# A nanobody against dTDP-4-dehydrorhamnose 3,5-epimerase

The target was dTDP-4-dehydrorhamnose 3,5-epimerase from the FCB group, an enzyme of rhamnose biosynthesis.

Target sequence: MDGVRLLELVRVPDSRGSFLELFRMKWLEDLFTDQVQVNCSISRAGVLRGMHYHERQWDLWVPVRGNMNVGLADLRRDSATHGTAVTLRMGGDDPRGLLIPPGVAHGYAALSDIILIYVVNRYYDGTDEFGTAWDDPALGIEWGLKDPLLSERDRDNPGTGW

Starting nanobody: EVQLVESGGGLVQPGGSLRLSCAASGFTVSSYYIAWFRQAPGKEREGVSGILSDEGMTYYADSVKGRFTISSDNAKNTVYLQMNSLRPEDTAVYYCARLLSGSGGRGGSDRFAYWGKGTLVTVSS

Structure prediction before any mutation:
Amino acid sequence: MDGVRLLELVRVPDSRGSFLELFRMKWLEDLFTDQVQVNCSISRAGVLRGMHYHERQWDLWVPVRGNMNVGLADLRRDSATHGTAVTLRMGGDDPRGLLIPPGVAHGYAALSDIILIYVVNRYYDGTDEFGTAWDDPALGIEWGLKDPLLSERDRDNPGTGW
Amino acid sequence: EVQLVESGGGLVQPGGSLRLSCAASGFTVSSYYIAWFRQAPGKEREGVSGILSDEGMTYYADSVKGRFTISSDNAKNTVYLQMNSLRPEDTAVYYCARLLSGSGGRGGSDRFAYWGKGTLVTVSS
Repeated sequence: MDGVRLLELVRVPDSRGSFLELFRMKWLEDLFTDQVQVNCSISRAGVLRGMHYHERQWDLWVPVRGNMNVGLADLRRDSATHGTAVTLRMGGDDPRGLLIPPGVAHGYAALSDIILIYVVNRYYDGTDEFGTAWDDPALGIEWGLKDPLLSERDRDNPGTGW
Repeated sequence: EVQLVESGGGLVQPGGSLRLSCAASGFTVSSYYIAWFRQAPGKEREGVSGILSDEGMTYYADSVKGRFTISSDNAKNTVYLQMNSLRPEDTAVYYCARLLSGSGGRGGSDRFAYWGKGTLVTVSS
């Protein structure tokens, strides 16, 4: 999917646990130049959050505990990958960052209790968060949850309209 | 059925205070972006403040920052607008509204799907 990247991170283990550098602005200096906001999303197993997209914001997702399925859908009409959706497994035992461009809808299904750290390049002000239905049949996303728990808002999103 | 009912408007002197209420039914108020708009006579409707309680987000127009406070009482399914240090230019009909599902906020009144009937606030000596 065009503009989506997986960043391979380095976990340094020892007898007490491990150390993981999650983000450095220099890794993405063309995108993270002036605004950086770091958020933490904590979900119990069975929770689904999404799908959300932005018109201007970039997201870097780093799951640090647990396992999740990530769903992505390319809503960008001028993209070579427009109208495609992908599913990928992510977890804290395989430390990777997922870079998500504007116009790519994203969500996750918590397969276990999870902690997701995500870094964004715009401060949240309520103007740049849009939603599309997580269960739109056109997406073909296999979330891996039988009866996911979503917020009322996430259940109420419109279809993709591809 | 989604409904929004405003209350708490009235006549107040400059420098005074009022608290407006927006009682919601048919949906969980904390799960949606709820905004207050106002419309003065002869003027276009303008956004005043908004809240998305489940995301910890609040918004204030520059003209009301520091004077108005938006909050929610999720047990009562109600959003409040505490208006302090009121000025004559705050005179307007105040509306609460819920954002259209899947839309980004602050795009203007055309992005809001559900509206109350409004409550009149008059600031005059």

The site centred on a loop and strand running from target Tyr124 to Gly131 and a helix bearing Glu152, Arg153 and Asp156. The binder approached it with all three binding loops, CDR1 to CDR3. Residues are numbered sequentially along each chain, not by an antibody scheme.

All structures and effects came from comparing computed interfaces, and none was measured. Each step was judged against the reference, the best design up to that point.

## 1. Positions 107 and 109

In CDR3, glycine 107 was changed to serine and serine 109 to glutamate. Neither had steadily touched the target. The variant was predicted to associate more readily than the starting design and became the reference.

The new residues made no steady contact either. Elsewhere, binder Ser31 gained hydrogen bonds to the backbone of target Glu152 and Arg153, and binder Tyr33 to that of Asp125. Binder Gly102 lost its backbone bond to target Gly131, and Arg106 left target Thr127. The benefit was probably indirect, through loop shape.

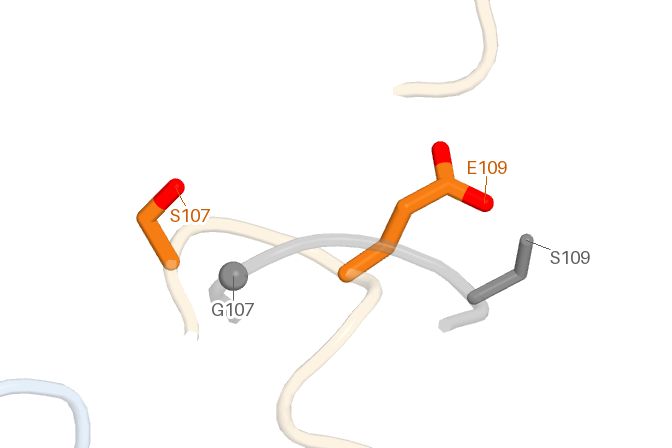
Glycine 107 to serine and serine 109 to glutamate, with old side chains gray and new ones orange; target residues, blue in these close-ups, are too distant to appear. Here and below, any dashes link polar atoms that lie close in one sampled model; a bond that most other predictions lack is treated as absent in the text.

## 2. Positions 34 and 103

Isoleucine 34 in CDR1, which had no steady target contact, became valine, and serine 103 in CDR3, which grazed target Phe130, became glycine. These substitutions boosted predicted binding and were kept.

Their own contacts were unchanged. Binder Gly102 regained its bond to target Gly131, although binder Arg98 lost a salt bridge to target Asp156. A flexible glycine may have helped its neighbour reach the target strand.

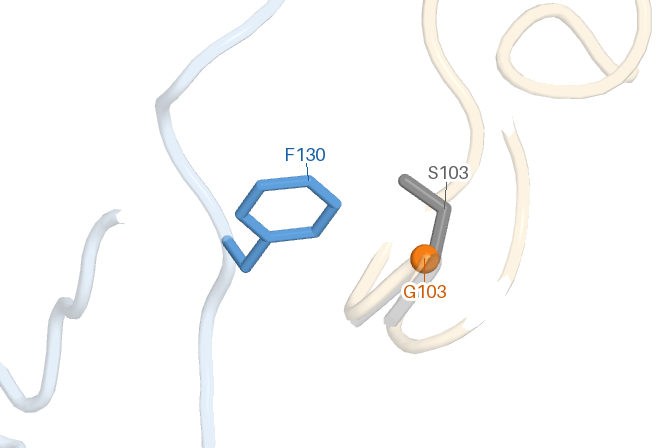
Serine 103 to glycine, beside target Phe130.

## 3. Positions 52 and 57

In CDR2, leucine 52 became arginine and methionine 57 became isoleucine. The leucine had brushed target Tyr124, Glu129 and Arg153, and the methionine had rested against Tyr124. Once these substitutions were made, the predicted interaction was severely undermined, and the reference stood.

No reliable binding pose emerged. A long cation near target Arg153, or a branched side chain against Tyr124, may have fitted poorly.

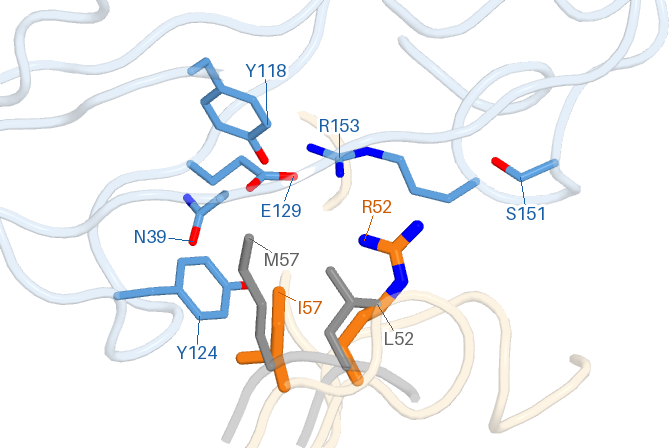
Leucine 52 to arginine and methionine 57 to isoleucine, near target Tyr124, Glu129 and Arg153.

## 4. Positions 32 and 55

Tyrosine 32 became arginine and glutamate 55 became tyrosine. The original tyrosine had lain against target Glu152 and Arg153 and hydrogen-bonded to Asp156, while the glutamate had formed a salt bridge with target Arg49. The variant was predicted to underperform the reference by far and was dropped.

It could not be placed with confidence, plausibly because a ring fitted to the helix and a complementary charge had been removed together.

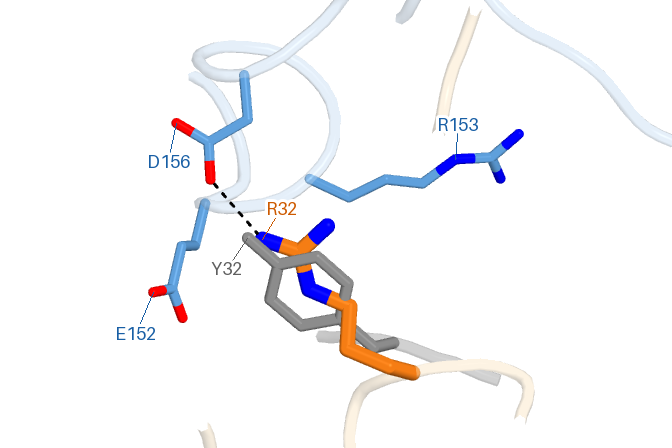
Tyrosine 32 to arginine, with target Glu152, Arg153 and Asp156.

## 5. Positions 27, 59 and 104

Phenylalanine 27 became histidine, tyrosine 59 tryptophan, and glycine 104 arginine. Phe27 had skimmed target Glu152, Tyr59 had packed against Asp125, and Gly104 had lightly touched Tyr53 and Phe130. The predicted verdict was favorable, and all three were carried forward.

His27 and Trp59 made only glancing contacts, but Arg104 hydrogen-bonded to the backbone of target Leu75, despite the like charge of target Arg77 nearby. Binder Arg98 recovered its salt bridge and Phe112 settled against target Thr127, while binder Tyr33, Gly102 and Arg111 lost bonds to the target backbone. Arginine's reach may have helped, though its effect was not isolated.

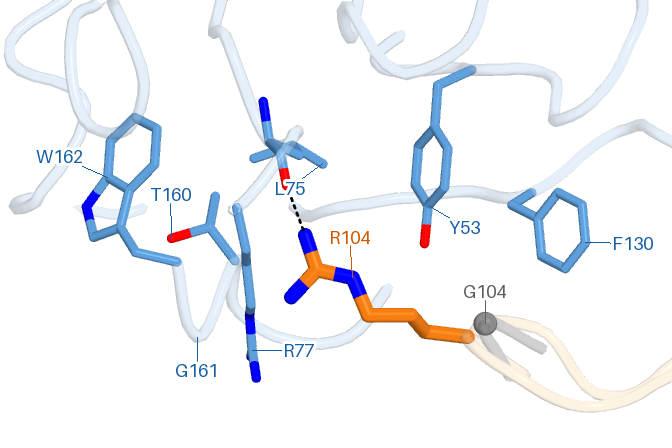
Glycine 104 to arginine, among target Tyr53, Leu75, Arg77, Phe130 and Thr160.

## 6. Positions 31 and 99

Serine 31 became arginine and leucine 99 became isoleucine. The serine had bonded to the backbone of target Glu152 and Arg153, and the leucine had grazed Gly126, Thr127 and Glu129. The variant was predicted to associate far less readily, leaving the reference unchanged.

No convincing complex was modelled. Arginine may have been too bulky where a small hydroxyl had met the helix, though isoleucine could also have contributed.

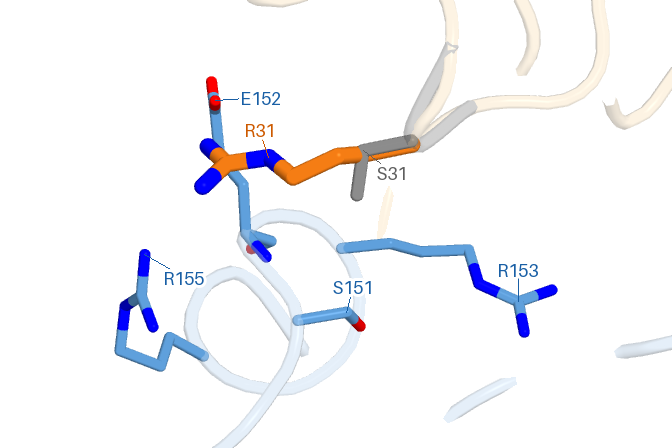
Serine 31 to arginine, laid onto the earlier design's pose near target Glu152 and Arg153.

## 7. Positions 27 and 106

Histidine 27, in slight contact with target Glu152, returned to phenylalanine. Arginine 106, which brushed target Glu55 and Phe130, became lysine. The pair improved predicted binding and entered the reference.

Phe27 and Lys106 remained peripheral, but binder Gly102 again bonded to target Gly131. The contacts did not reveal which substitution mattered.

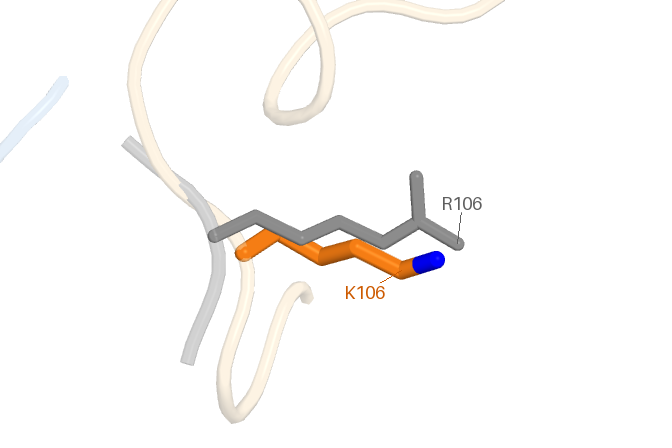
Arginine 106 to lysine, with no target residue near enough to draw.

## 8. Positions 101 and 102

Serine 101, which had packed against and hydrogen-bonded to target Asp156, became aspartate. Glycine 102, the backbone partner of target Gly131, became leucine. With these in place, the predicted interaction was greatly weakened, and neither was kept.

The pose became uncertain. Aspartate would probably repel target Asp156, and leucine could crowd the close approach between backbones.

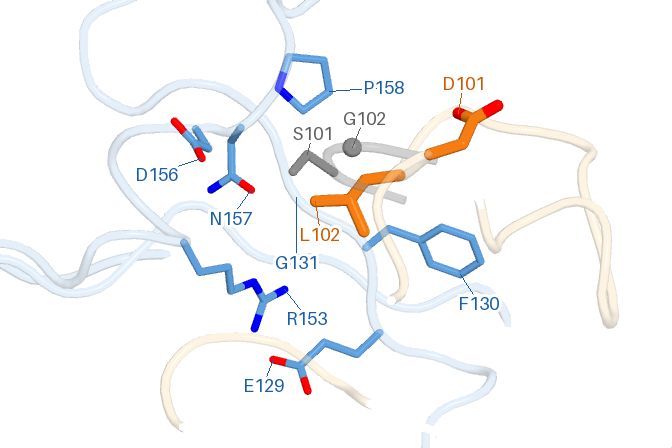
Serine 101 to aspartate and glycine 102 to leucine, near target Gly131 and Asp156.

## 9. Positions 31 and 101

Serine 31 became aspartate and serine 101 became tyrosine. Both hydroxyls had engaged the target helix, the first at its backbone and the second at Asp156. The variant fell far below the reference in predicted binding and was discarded.

Asp31 kept one backbone bond but lay against the like charge of target Glu152. Tyr101 packed against target Glu129, Phe130 and Arg153 and took over the Gly131 bond, yet both it and binder Arg98 lost hold of Asp156. The added packing apparently could not offset these polar penalties.

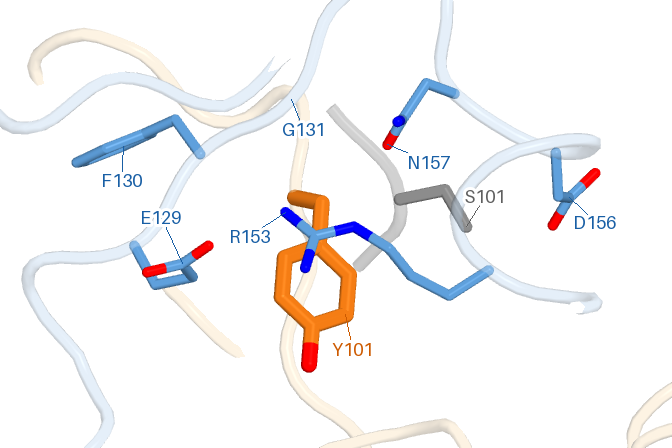
Serine 101 to tyrosine, with target Glu129, Phe130, Gly131, Arg153 and Asp156.

## 10. Positions 27 and 101

Phenylalanine 27, at the edge of target Glu152, became tyrosine, and serine 101, bonded to Asp156, became glutamate. The predicted verdict was unfavorable, so the reference remained.

Tyr27 stayed marginal. Glu101 lay against target Arg153 without bonding to Asp156, and binder Gly102 lost its Gly131 bond. All three replacements of Ser101 had accompanied a decline, suggesting that a small, neutral hydrogen-bond donor suited this position.

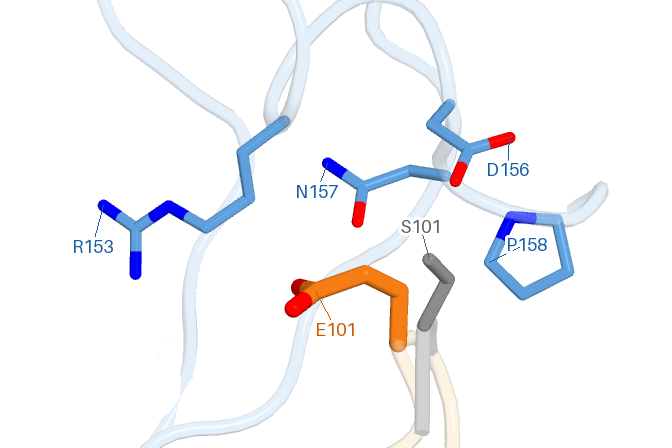
Serine 101 to glutamate, near target Arg153 and Asp156.

## 11. Positions 32 and 55

Tyrosine 32, which covered target Glu152, Arg153 and Asp156, became aspartate. Glutamate 55, paired with target Arg49, became asparagine. The variant was expected to associate far less readily and was set aside.

As in step 4, no dependable pose was found. Neither charge had worked in place of the ring, but both variants also lacked the Arg49 salt bridge, so either loss could have been responsible.

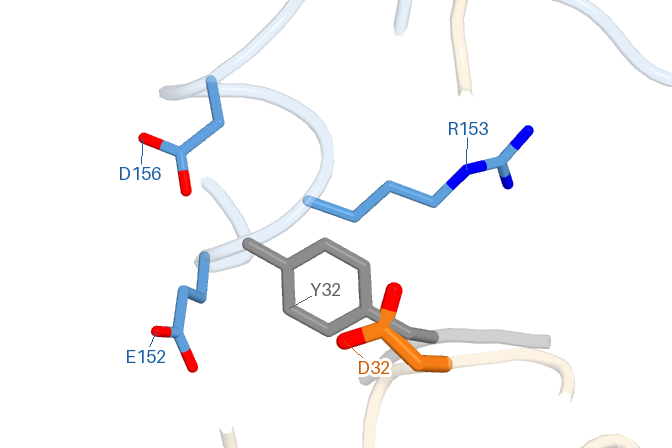
Tyrosine 32 to aspartate, with target Glu152, Arg153 and Asp156.

## 12. Positions 33 and 57

Tyrosine 33 became phenylalanine and methionine 57 became leucine. Both had packed against target Tyr124, and Tyr33 also against Gly126. These substitutions sharply reduced predicted binding and were not retained.

The new side chains kept the same partners. In CDR3, however, Ser101 stopped packing against target Asp156 and took the Gly131 bond from Gly102. That shift may have mattered, but the contacts did not explain so large a loss.

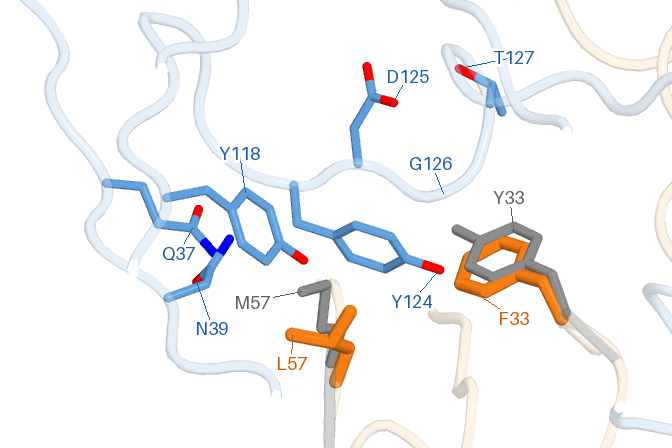
Tyrosine 33 to phenylalanine and methionine 57 to leucine, beside target Tyr124 and Gly126.

## 13. Positions 59 and 111

Tryptophan 59, which skimmed target Tyr124 and Asp125, returned to tyrosine. Arginine 111, which bonded to the backbone of target Thr127 and lay against Phe130, became proline. The modelled interaction was badly undermined, and the reference held.

Tyr59 packed against Asp125 again, but Pro111 made no steady contact. Binder Arg104 swung from target Leu75 to Tyr53 and Glu55, and the Arg98 salt bridge disappeared. Since Tyr59 had served in earlier references, proline was the likelier cause, perhaps by reshaping CDR3.

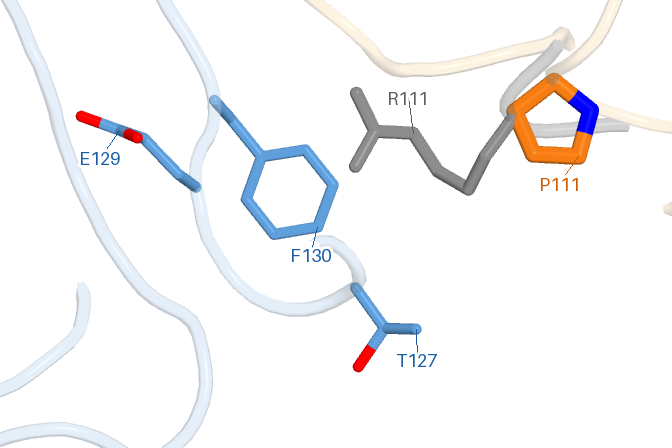
Arginine 111 to proline, near target Thr127, Glu129 and Phe130.

## 14. Positions 58 and 99

Threonine 58 became isoleucine and leucine 99 became lysine. Their contacts had been faint, the first with target Tyr124 and the second with Gly126 and Glu129. The variant trailed the reference by a wide predicted margin and was dropped.

Ile58 changed little. Lys99 packed against target Thr127 and bonded to the Glu129 backbone, but binder Ser101 left Asp156 and replaced Gly102 at Gly131. The new contacts may have pulled CDR3 out of position.

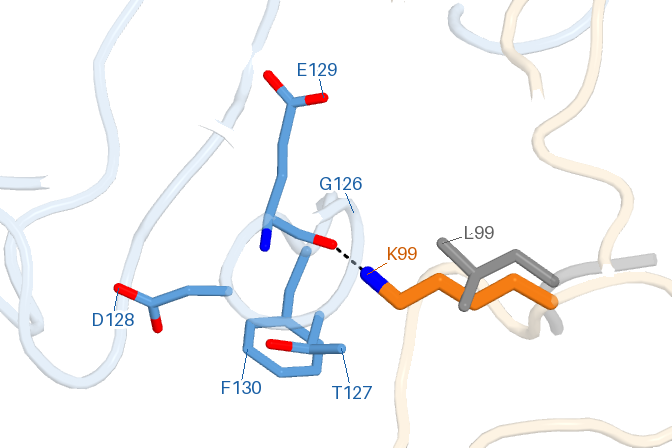
Leucine 99 to lysine, along target Gly126 to Phe130.

## 15. Positions 111 and 112

Arginine 111 and phenylalanine 112 both became tyrosine. Both had engaged target Thr127, and the arginine also Phe130. The predicted verdict was strongly unfavorable, and the reference was retained.

No trustworthy pose resulted. Tyrosine, like proline, probably could not reproduce arginine's flexible reach, although the added hydroxyl at 112 may also have interfered.

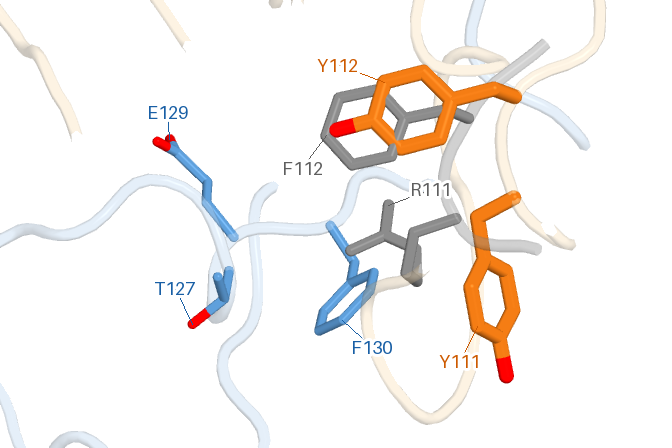
Arginine 111 and phenylalanine 112 to tyrosine, near target Thr127, Glu129 and Phe130.

## What the predictions favored

The best design came from step 7 and carried Val34, Trp59, Gly103, Arg104, Lys106, Ser107 and Glu109. It had a confidently modelled interface and was predicted to bind far better than the start.

Final nanobody: EVQLVESGGGLVQPGGSLRLSCAASGFTVSSYYVAWFRQAPGKEREGVSGILSDEGMTWYADSVKGRFTISSDNAKNTVYLQMNSLRPEDTAVYYCARLLSGGRGKSGEDRFAYWGKGTLVTVSS

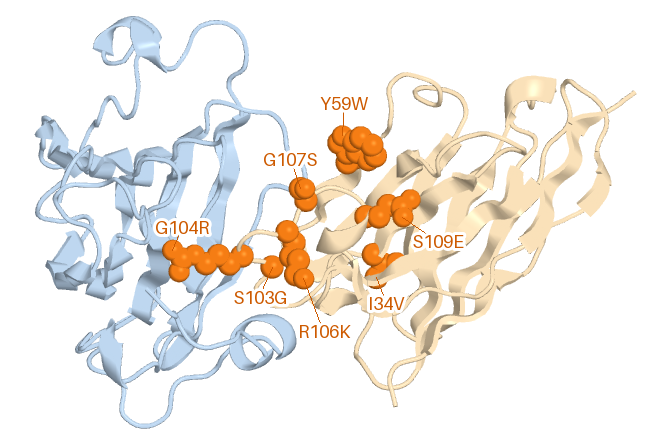
The final complex, with the target pale blue, the binder pale orange and side chains differing from the start as orange spheres.

At the target helix, the predictions favored small hydroxyl residues at binder positions 28, 31 and 101 and a tyrosine at 32. Target Asp156 was held by Tyr32, Ser101 and the positive charge of Arg98.

Along the target loop, they favored Tyr33 and Met57 against Tyr124, with Arg111 and Phe112 against Thr127. Glycine at 102 suited the approach to target Gly131, an acid at 55 complemented Arg49, and arginine at 104 reached the backbone of Leu75 and Thr160.

Because substitutions came in groups, these individual preferences remained inferences. Gains came from changing residues with little contact, or peripheral ones such as Tyr59. The predictions argued against bulk or charge at 31 and 101, loss of the ring at 32 together with the acid at 55, replacement of Met57 or Arg111, and new contacts made at the expense of target Asp156's bond to Ser101.